# Substitutions in a nanobody against an Acer DUF4219 domain-containing protein

The target was a DUF4219 domain-containing protein from Acer, with the sequence: MSGNGGNGGGHEGASSTRPPLLTGLNYSQWKGKMESYICQIHDRAWMAVEDGYDLPMMTPASGGEDVLKPKAQWNAQEFEASKWNRKAMHAIMCAMDENQYKLIQNTQIAKVAWDILQVAHEGTEVVKESKLQVLLNSI

The starting nanobody, numbered sequentially rather than by an antibody scheme, was: EVQLVESGGGLVQAGGSLRLSCAASGSISSAQQVGWYRQAPGKQRVVVASINIDGDIVYSNSVKGRFTISRDNAKNTVYLQMNSLKPEDTAVYYCWLVSSLQRQYWGQGTQVTVSS

Predicted structure:
């Protein structure tokens, strides 16, 4: 049984609704619908958006920098957290046009994606790093 | 593990300018995101500005036109030029980076106080 918006009386099974489509003009409406859509998948998927997610890491036995923990070594809690972040991230990525997708296409962390989209659409402008400024900064 | 060290904060009069710097102990050219958050007293930490690996930049509406984020990949340094400062810009400013391994790193923060 699944529901959205804090339903106290819903008893339906899983619902298959298309996510809303983010364009440059509808962020306020999209945000509310997207939160509902992700909560419908599972409350823990929405928690991954709100609270964040960290990929499992390990320190090699030889020491040195942390590296990604191989999935073969993940415990059940690590798999569970990864699943909900992945479902949230997938929902977000499927809910936008190409111009919005490019802002977040390189992140796998749902909270990072959400925060970037919020500031981009509350700020009203996306600008490109100046090629001249990059050149001047990279002597 | 990437370490981030901010500098350039301080006390400034309204209308003034500050330039924040963030030195990273590792390469920032491969980072998925680099940028700045801030946290005003009693409020949640929020994004101020960010650059993704493709060079796309976003700014919070409250700082658009006044702040400029930039980076120097050769020096592994991220900057925030803050002009026309207002008392509401008073906050702790945090450098922030998401690595190619999708791990987030934060600096310790630098205080910016804008007096009226």
């Amino acid at each position: 049984m699944s529901g959205n918006g804090g339903n106290g009386g819903g008893h339906e099974g899983a619902s298959s609704t298309r996510p809303p489509l983010l364009t440059g003009l509808n962020y306020s409406q999209w945000k509310g619908k997207m939160e509902s859509y992700i909560c419908q998948i599972h409350d823990r998927a929405w928690m991954a958006v709100e609270d964040g997610y960290d990929l499992p890491m390990m320190t090699p036995a030889s020491g040195g920098e942390d590296v990604l923990k191989p999935k073969a070594q993940w415990n059940a809690q690590e798999f569970e957290a990864s699943k909900w972040n992945r479902k949230a991230m997938h929902a977000i990525m499927c809910a936008m046009d190409e111009n919005q997708y490019k802002l977040i296409q390189n992140t796998q962390i749902a909270k990072v994606a959400w925060d970037i989209l919020q500031v981009a659409h509350e700020g009203t402008e996306v600008v490109k790093e100046s090629k001249l400024q990059v050149l001047l900064n990279s002597i | 593990e990437v370490q981030l060290v901010e500098s350039g904060g301080g006390l400034v009069q309204a209308g003034g300018s500050l330039r924040l710097s963030c030195a990273a102990s590792g390469s920032i050219s491969s980072a998925q995101q680099v940028g700045w958050y801030r946290q005003a007293p009693g409020k949640q930490r929020v994004v101020v500005a960010s650059i993704n690996i493709d060079g796309d930049i976003v700014y919070s509406n409250s700082v658009k036109g006044r702040f400029t984020i930039s980076r120097d990949n050769a020096k592994n340094t991220v900057y925030l030029q803050m002009n026309s400062l207002k008392p509401e810009d008073t906050a702790v400013y945090y450098c922030w980076l998401v690595s190619s391994l999708q791990r987030q790193y934060w600096g310790q923060g630098t205080q910016v106080t804008v007096s009226s």

All structures and binding outcomes described here were computed, not measured.

## Gln32→Asn/Gln33→Met

When Gln32→Asn/Gln33→Met was introduced into the starting design, the first incumbent, predicted binding held steady. In CDR1, Asn32 kept the contact with target Asn106 and added a hydrogen bond to its backbone, while Met33 reached target Thr107 as well as Ile116. Binder Glu1 came near the like-charged target Asp66, which may have offset these gains. Neither substitution was retained.

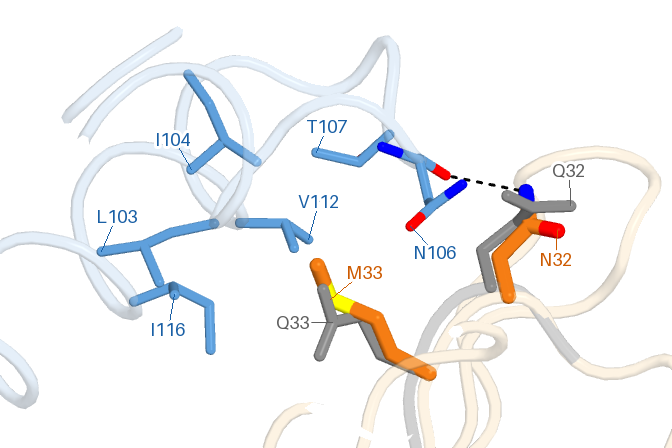
Gln32→Asn/Gln33→Met near target Asn106, Thr107 and Ile116, with old side chains gray, new ones orange and target residues blue. Each close-up shows one of several predicted models, with close polar atoms joined by dashes; only those that persist from model to model count as bonds in the text.

## Ile53→Thr/Gly55→Val/Ile57→Phe

The Ile53→Thr/Gly55→Val/Ile57→Phe candidate was predicted to bind far less strongly than the incumbent and was dropped. It could not be placed reliably on the target. In the incumbent's CDR2, Ile53 rested against target Asn106, while Gly55 and Ile57 formed backbone-to-backbone hydrogen bonds with target Glu129 and Val127, respectively. Bulkier side chains may have disrupted this pairing, although no single substitution could be blamed.

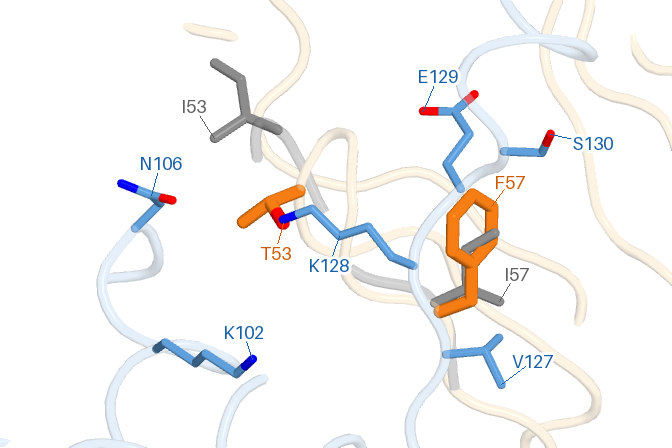
Ile53→Thr and Ile57→Phe, overlaid on the incumbent's pose near target Asn106, Val127 and Glu129.

## Asp54→Gly/Asp56→Thr

Per the model, binding after Asp54→Gly/Asp56→Thr moved neither up nor down, and the incumbent stayed. In CDR2, Asp54 had hydrogen-bonded to target Gln105 and Lys128, and Asp56 had formed salt bridges with target Lys102 and Lys128. Their replacements only grazed the target, and binder Asn61 lost contact with target Glu122. The two carboxylates apparently contributed little net benefit, perhaps because water competed for the same partners.

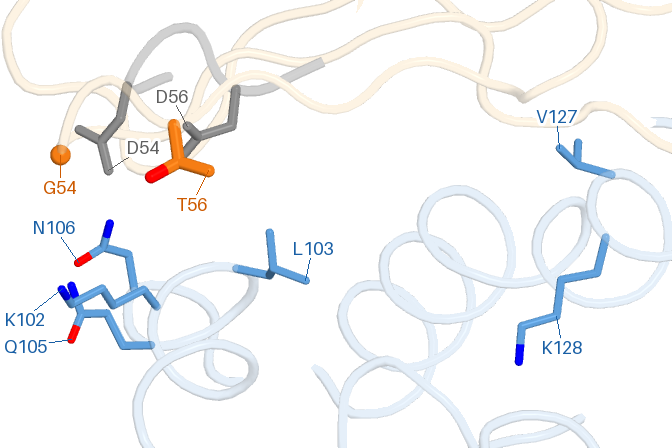
Asp54→Gly/Asp56→Thr beside target Lys102, Gln105 and Lys128.

## Asp54→Gly/Asp56→Thr/Arg103→Lys

With Asp54→Gly/Asp56→Thr/Arg103→Lys introduced into the incumbent, computed binding was essentially unchanged. Gly54 kept a backbone hydrogen bond to target Lys128, while Thr56 made only marginal contacts. In CDR3, Lys103 lay against target Met57 as arginine had, consistent with an exchange of one long, positive side chain for another. Binder Gln102 lost its packing against target Thr107. Nothing was carried forward.

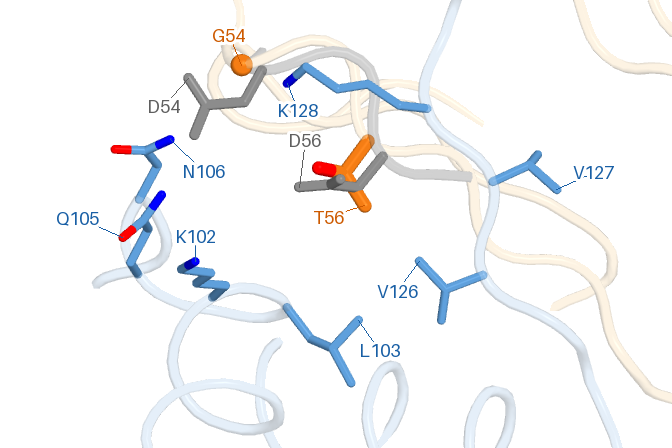
Asp54→Gly and Asp56→Thr near target Leu103, Gln105, Val126 and Lys128.

## Asn52→Val/Gly55→Ser

The Asn52→Val/Gly55→Ser candidate appeared, in the prediction, to bind far less strongly than the incumbent. It gave no dependable complex and was discarded. Asn52 in CDR2 had hydrogen-bonded to the backbone of target Lys102 and Leu103, which a valine side chain cannot do. Serine may also have disfavored the conformation that paired Gly55 with target Glu129, and either change could have caused the loss.

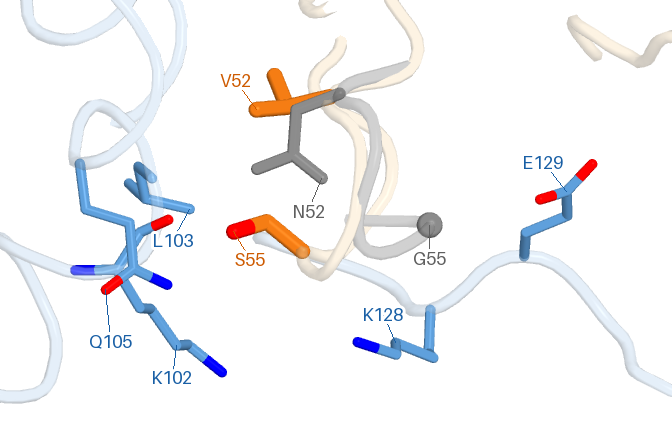
Asn52→Val/Gly55→Ser, superimposed on the incumbent's pose beside target Lys102, Leu103 and Glu129.

## Asp54→Gln/Gln102→Leu

Modelled binding after Asp54→Gln/Gln102→Leu moved sharply downward relative to the incumbent, which was kept. The candidate's position on the target was uncertain. Gln102 in CDR3 had hydrogen-bonded to the backbone of target Asn106 and Gln108, and leucine offered no polar group to replace its amide. That was a plausible cause, but the longer side chain at binder position 54, next to target Gln105, may also have interfered.

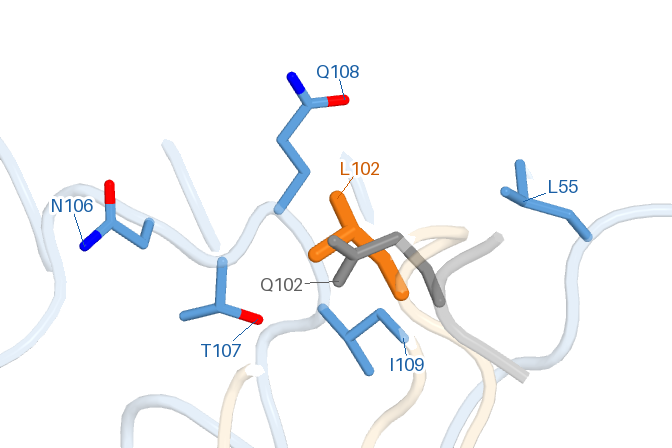
Gln102→Leu near target Asn106, Thr107 and Gln108.

## Gln32→Asn/Tyr59→Val

When Gln32→Asn/Tyr59→Val was made in the incumbent, predicted binding stayed level. Asn32 again hydrogen-bonded to the backbone of target Asn106, while binder Asn61 lost contact with target Glu122. Position 59 in CDR2 only skimmed target Val119 as either tyrosine or valine, suggesting a peripheral role. The pair was not adopted.

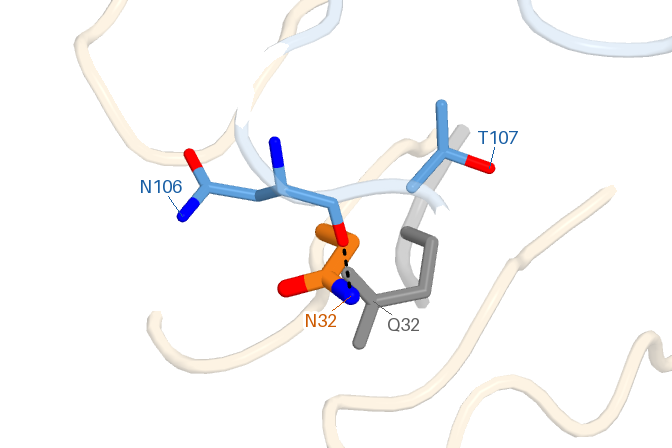
Gln32→Asn beside target Asn106 and Thr107.

## Gln32→Lys/Leu101→Val

The Gln32→Lys/Leu101→Val candidate was predicted to bind more strongly than the incumbent and replaced it. Lys32 lay against target Asn106, as glutamine had, and the shorter Val101 in CDR3 preserved the hydrophobic contact with target Leu68. Because the partners were unchanged, the contacts did not explain the gain, and neither substitution could be credited alone.

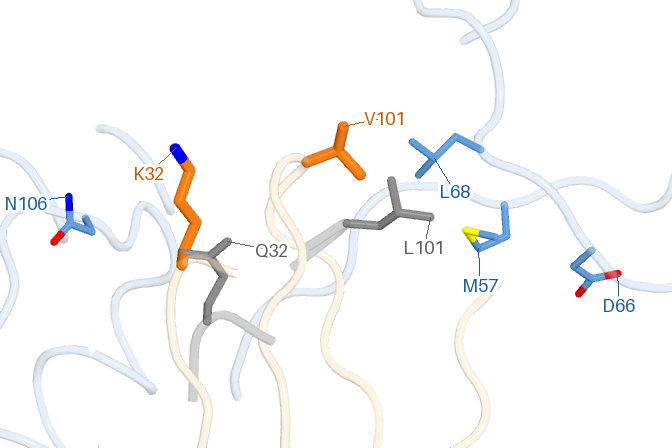
Gln32→Lys/Leu101→Val with target Met57, Asp66, Leu68 and Asn106.

## Gln102→Asp

According to the model, binding after Gln102→Asp moved downward, so the incumbent kept its glutamine. Asp102 hydrogen-bonded to target Thr107 and the Gln108 backbone and touched Ile109, but lost the bond to the Asn106 backbone, which binder Lys32 now engaged. Aspartate is shorter, charged and unable to donate a side-chain hydrogen bond, so it probably matched this loop less well than the amide did.

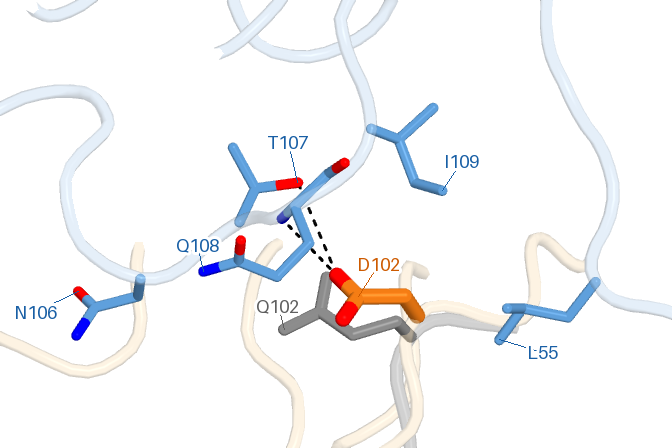
Gln102→Asp near target Asn106, Thr107, Gln108 and Ile109, with the old binder laid onto the new pose.

## Lys32→Ser/Tyr59→Met/Trp96→Ser

When Lys32→Ser/Tyr59→Met/Trp96→Ser was introduced into the incumbent, predicted binding improved, and all three substitutions were carried forward. Ser32 added a hydrogen bond to the backbone of target Asn106, and Met59 remained peripheral. In CDR3, Ser96 gave up the tryptophan's contact with target Val112, which binder Val98 took over.

Elsewhere, binder Gln33 gained a bond to the target Leu103 backbone, while binder Tyr37 lost its bond to target Asp115 and binder Gln104 loosened from target Ile109. Removing the bulky indole may have let the loops settle differently, but its effect was not isolated.

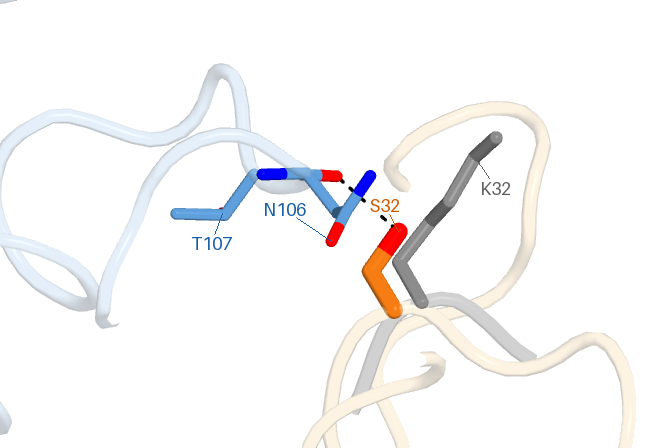
Lys32→Ser beside target Asn106 and Thr107.

## Asp54→Phe/Val98→Pro/Arg103→Ile

The Asp54→Phe/Val98→Pro/Arg103→Ile candidate was computed to bind far less strongly than the incumbent and was set aside. No trustworthy binding geometry emerged. Binder Asp54 had hydrogen-bonded to target Gln105, Val98 had contacted target Ile109 and Val112, and Arg103 had lain against target Met57. A large ring at a polar site, a proline constraining CDR3 or a branched residue replacing arginine could each have contributed.

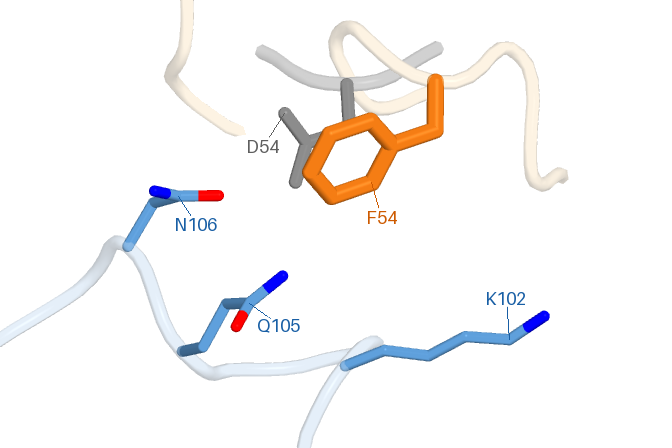
Asp54→Phe, overlaid on the incumbent's pose near target Lys102, Gln105 and Asn106.

## Ser32→Gly/Gln33→Arg/Val101→Thr

Per the model, binding after Ser32→Gly/Gln33→Arg/Val101→Thr fell far below that of the incumbent. The candidate had no well-defined placement and was not kept. Glycine removed the side chain next to target Asn106, arginine put a charge at a position facing target Leu103 and Ile116, and threonine made the partner of target Leu68 more polar. The charge near hydrophobic residues was one possible cause among these.

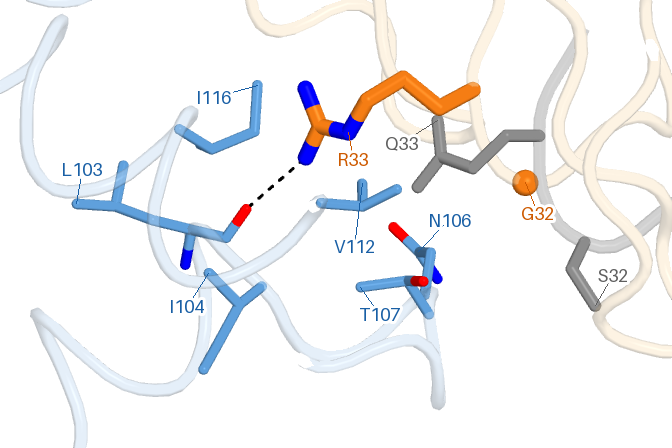
Ser32→Gly and Gln33→Arg near target Leu103, Asn106 and Ile116.

## Gln104→Ser

When Gln104→Ser was introduced into the incumbent, predicted binding declined, and the substitution was dropped. Gln104 in CDR3 had only brushed target Ile109 and Val112, whereas serine hydrogen-bonded to target Asp54 through both backbone and side chain. However, binder Asn52 lost its bond to the target Lys102 backbone, binder Val101 left target Leu68, and binder Glu1 approached the like-charged target Glu65. These distant costs may have outweighed the local gain.

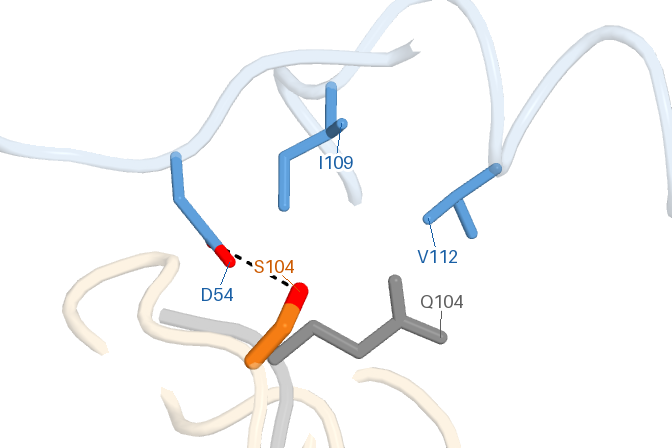
Gln104→Ser with target Asp54, Ile109 and Val112.

## Arg103→Gln

The Arg103→Gln candidate was expected to bind more strongly than the incumbent and succeeded it. Arginine had leaned on target Met57. Glutamine instead settled against target Asp54 and Leu55, hydrogen-bonding to the former and to the backbone of the latter. The gain came although binder Gln33 and Asn52 lost bonds to the backbone of target Leu103 and Lys102, respectively. The shorter, neutral amide probably fitted the polar groups of this target loop better than the long cation did.

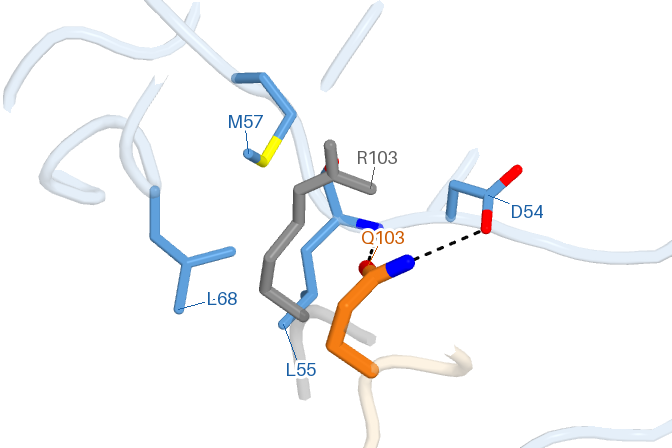
Arg103→Gln beside target Asp54, Leu55 and Met57.

## Gln33→Trp/Ser96→Trp

Modelled binding after Gln33→Trp/Ser96→Trp moved steeply downward, leaving the incumbent in place. The complex could not be predicted with confidence. Gln33 had touched target Ile116, and Ser96 had no stable partner. Because Trp96 had also reached target Ile116 in the starting design, the two indoles may have competed for the same space.

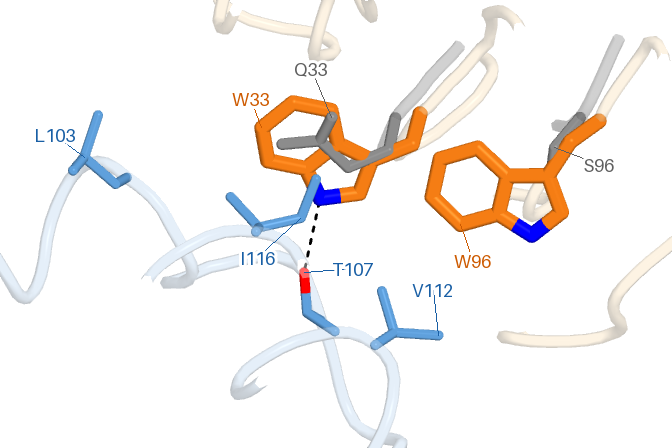
Gln33→Trp/Ser96→Trp near target Leu103, Thr107, Val112 and Ile116.

## Gln33→Trp/Asp56→Ile

With Gln33→Trp/Asp56→Ile introduced, predicted binding improved, and this candidate became the incumbent. Trp33 spanned target Leu103 and Ile116 and hydrogen-bonded to target Thr107, which lost its bond to binder Gln102. Ile56 gave up the salt bridge to target Lys128 and made only light contacts. An indole, with its broad nonpolar face and hydrogen-bond donor, seemed well suited to position 33 when position 96 was small, although its contribution was not separated from that of Ile56.

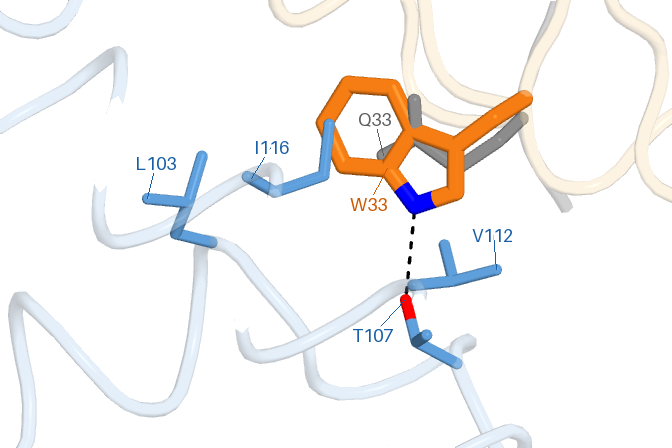
Gln33→Trp with target Leu103, Thr107 and Ile116.

## Ser96→Trp/Gln104→Ser

The Ser96→Trp/Gln104→Ser candidate was predicted to bind far less strongly than the incumbent and was discarded. Trp96 contacted target Val112 and Ile116, but the nanobody shifted. Binder Val98 lost target Val112, binder Gln103 lost target Asp54, and binder Glu1 neared target Glu65, although binder Gln102 gained contact with target Ile109. Ser104 scarcely reached target Val112. Crowding between Trp33 and Trp96 was again plausible, but Gln104→Ser had been unfavorable alone and may have shared responsibility.

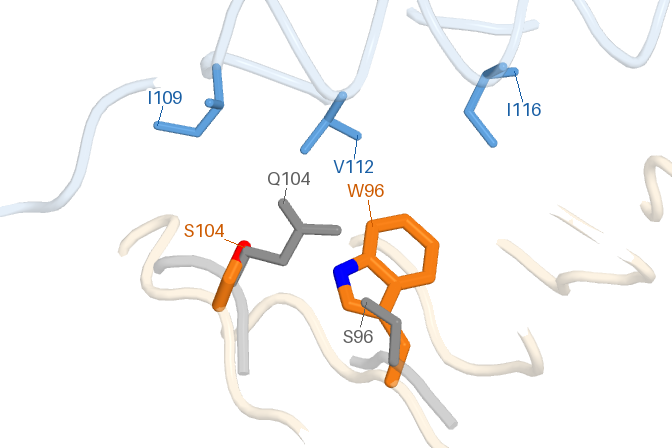
Ser96→Trp/Gln104→Ser near target Ile109, Val112 and Ile116.

## Gln32→Ser/Gln33→Trp/Asp56→Ile/Tyr59→Met/Trp96→Ser/Leu101→Val/Arg103→Gln

The best design overall carried these substitutions relative to the start. It was predicted to bind far more strongly than the starting nanobody, and its interface was modelled with confidence.

Its sequence was: EVQLVESGGGLVQAGGSLRLSCAASGSISSASWVGWYRQAPGKQRVVVASINIDGIIVMSNSVKGRFTISRDNAKNTVYLQMNSLKPEDTAVYYCSLVSSVQQQYWGQGTQVTVSS

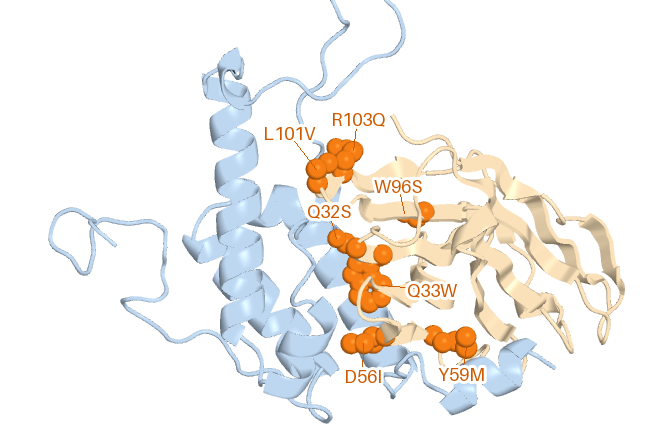
The whole final complex, with the target pale blue, the binder pale orange and side chains that differ from the start shown as orange spheres.

## What the predictions favored

The predictions favored hydrophobic coverage of the target's helices. Binder Trp33 covered target Leu103 and Ile116, binder Val47 and Val58 met target Val119, and binder Val98 met target Val112, with a small residue at position 96. The target's loops were best matched by neutral polar side chains: binder Gln102 at the backbone of Asn106 and Gln108, and binder Gln103 at target Asp54 and Leu55. Binder Ser32 also bonded to target Asn106, though several polar residues were tolerated there.

The favored designs preserved binder Asn52, Gly55 and Ile57, which bonded to the target backbone at Leu103, Glu129 and Val127, respectively. In the final framework, Tyr37 hydrogen-bonded to target Asp115 and Arg71 formed a salt bridge with target Glu129. Binder positions 56 and 59 were more permissive, and the salt bridges at 56 appeared dispensable.

The predictions disfavored aspartate at binder position 102 and serine at 104, each tested alone. Evidence from combined substitutions, which was less certain, argued against tryptophan at both 33 and 96, replacement of Asn52 or Gly55, larger residues at 54, arginine at 33, proline at 98 and leucine at 102.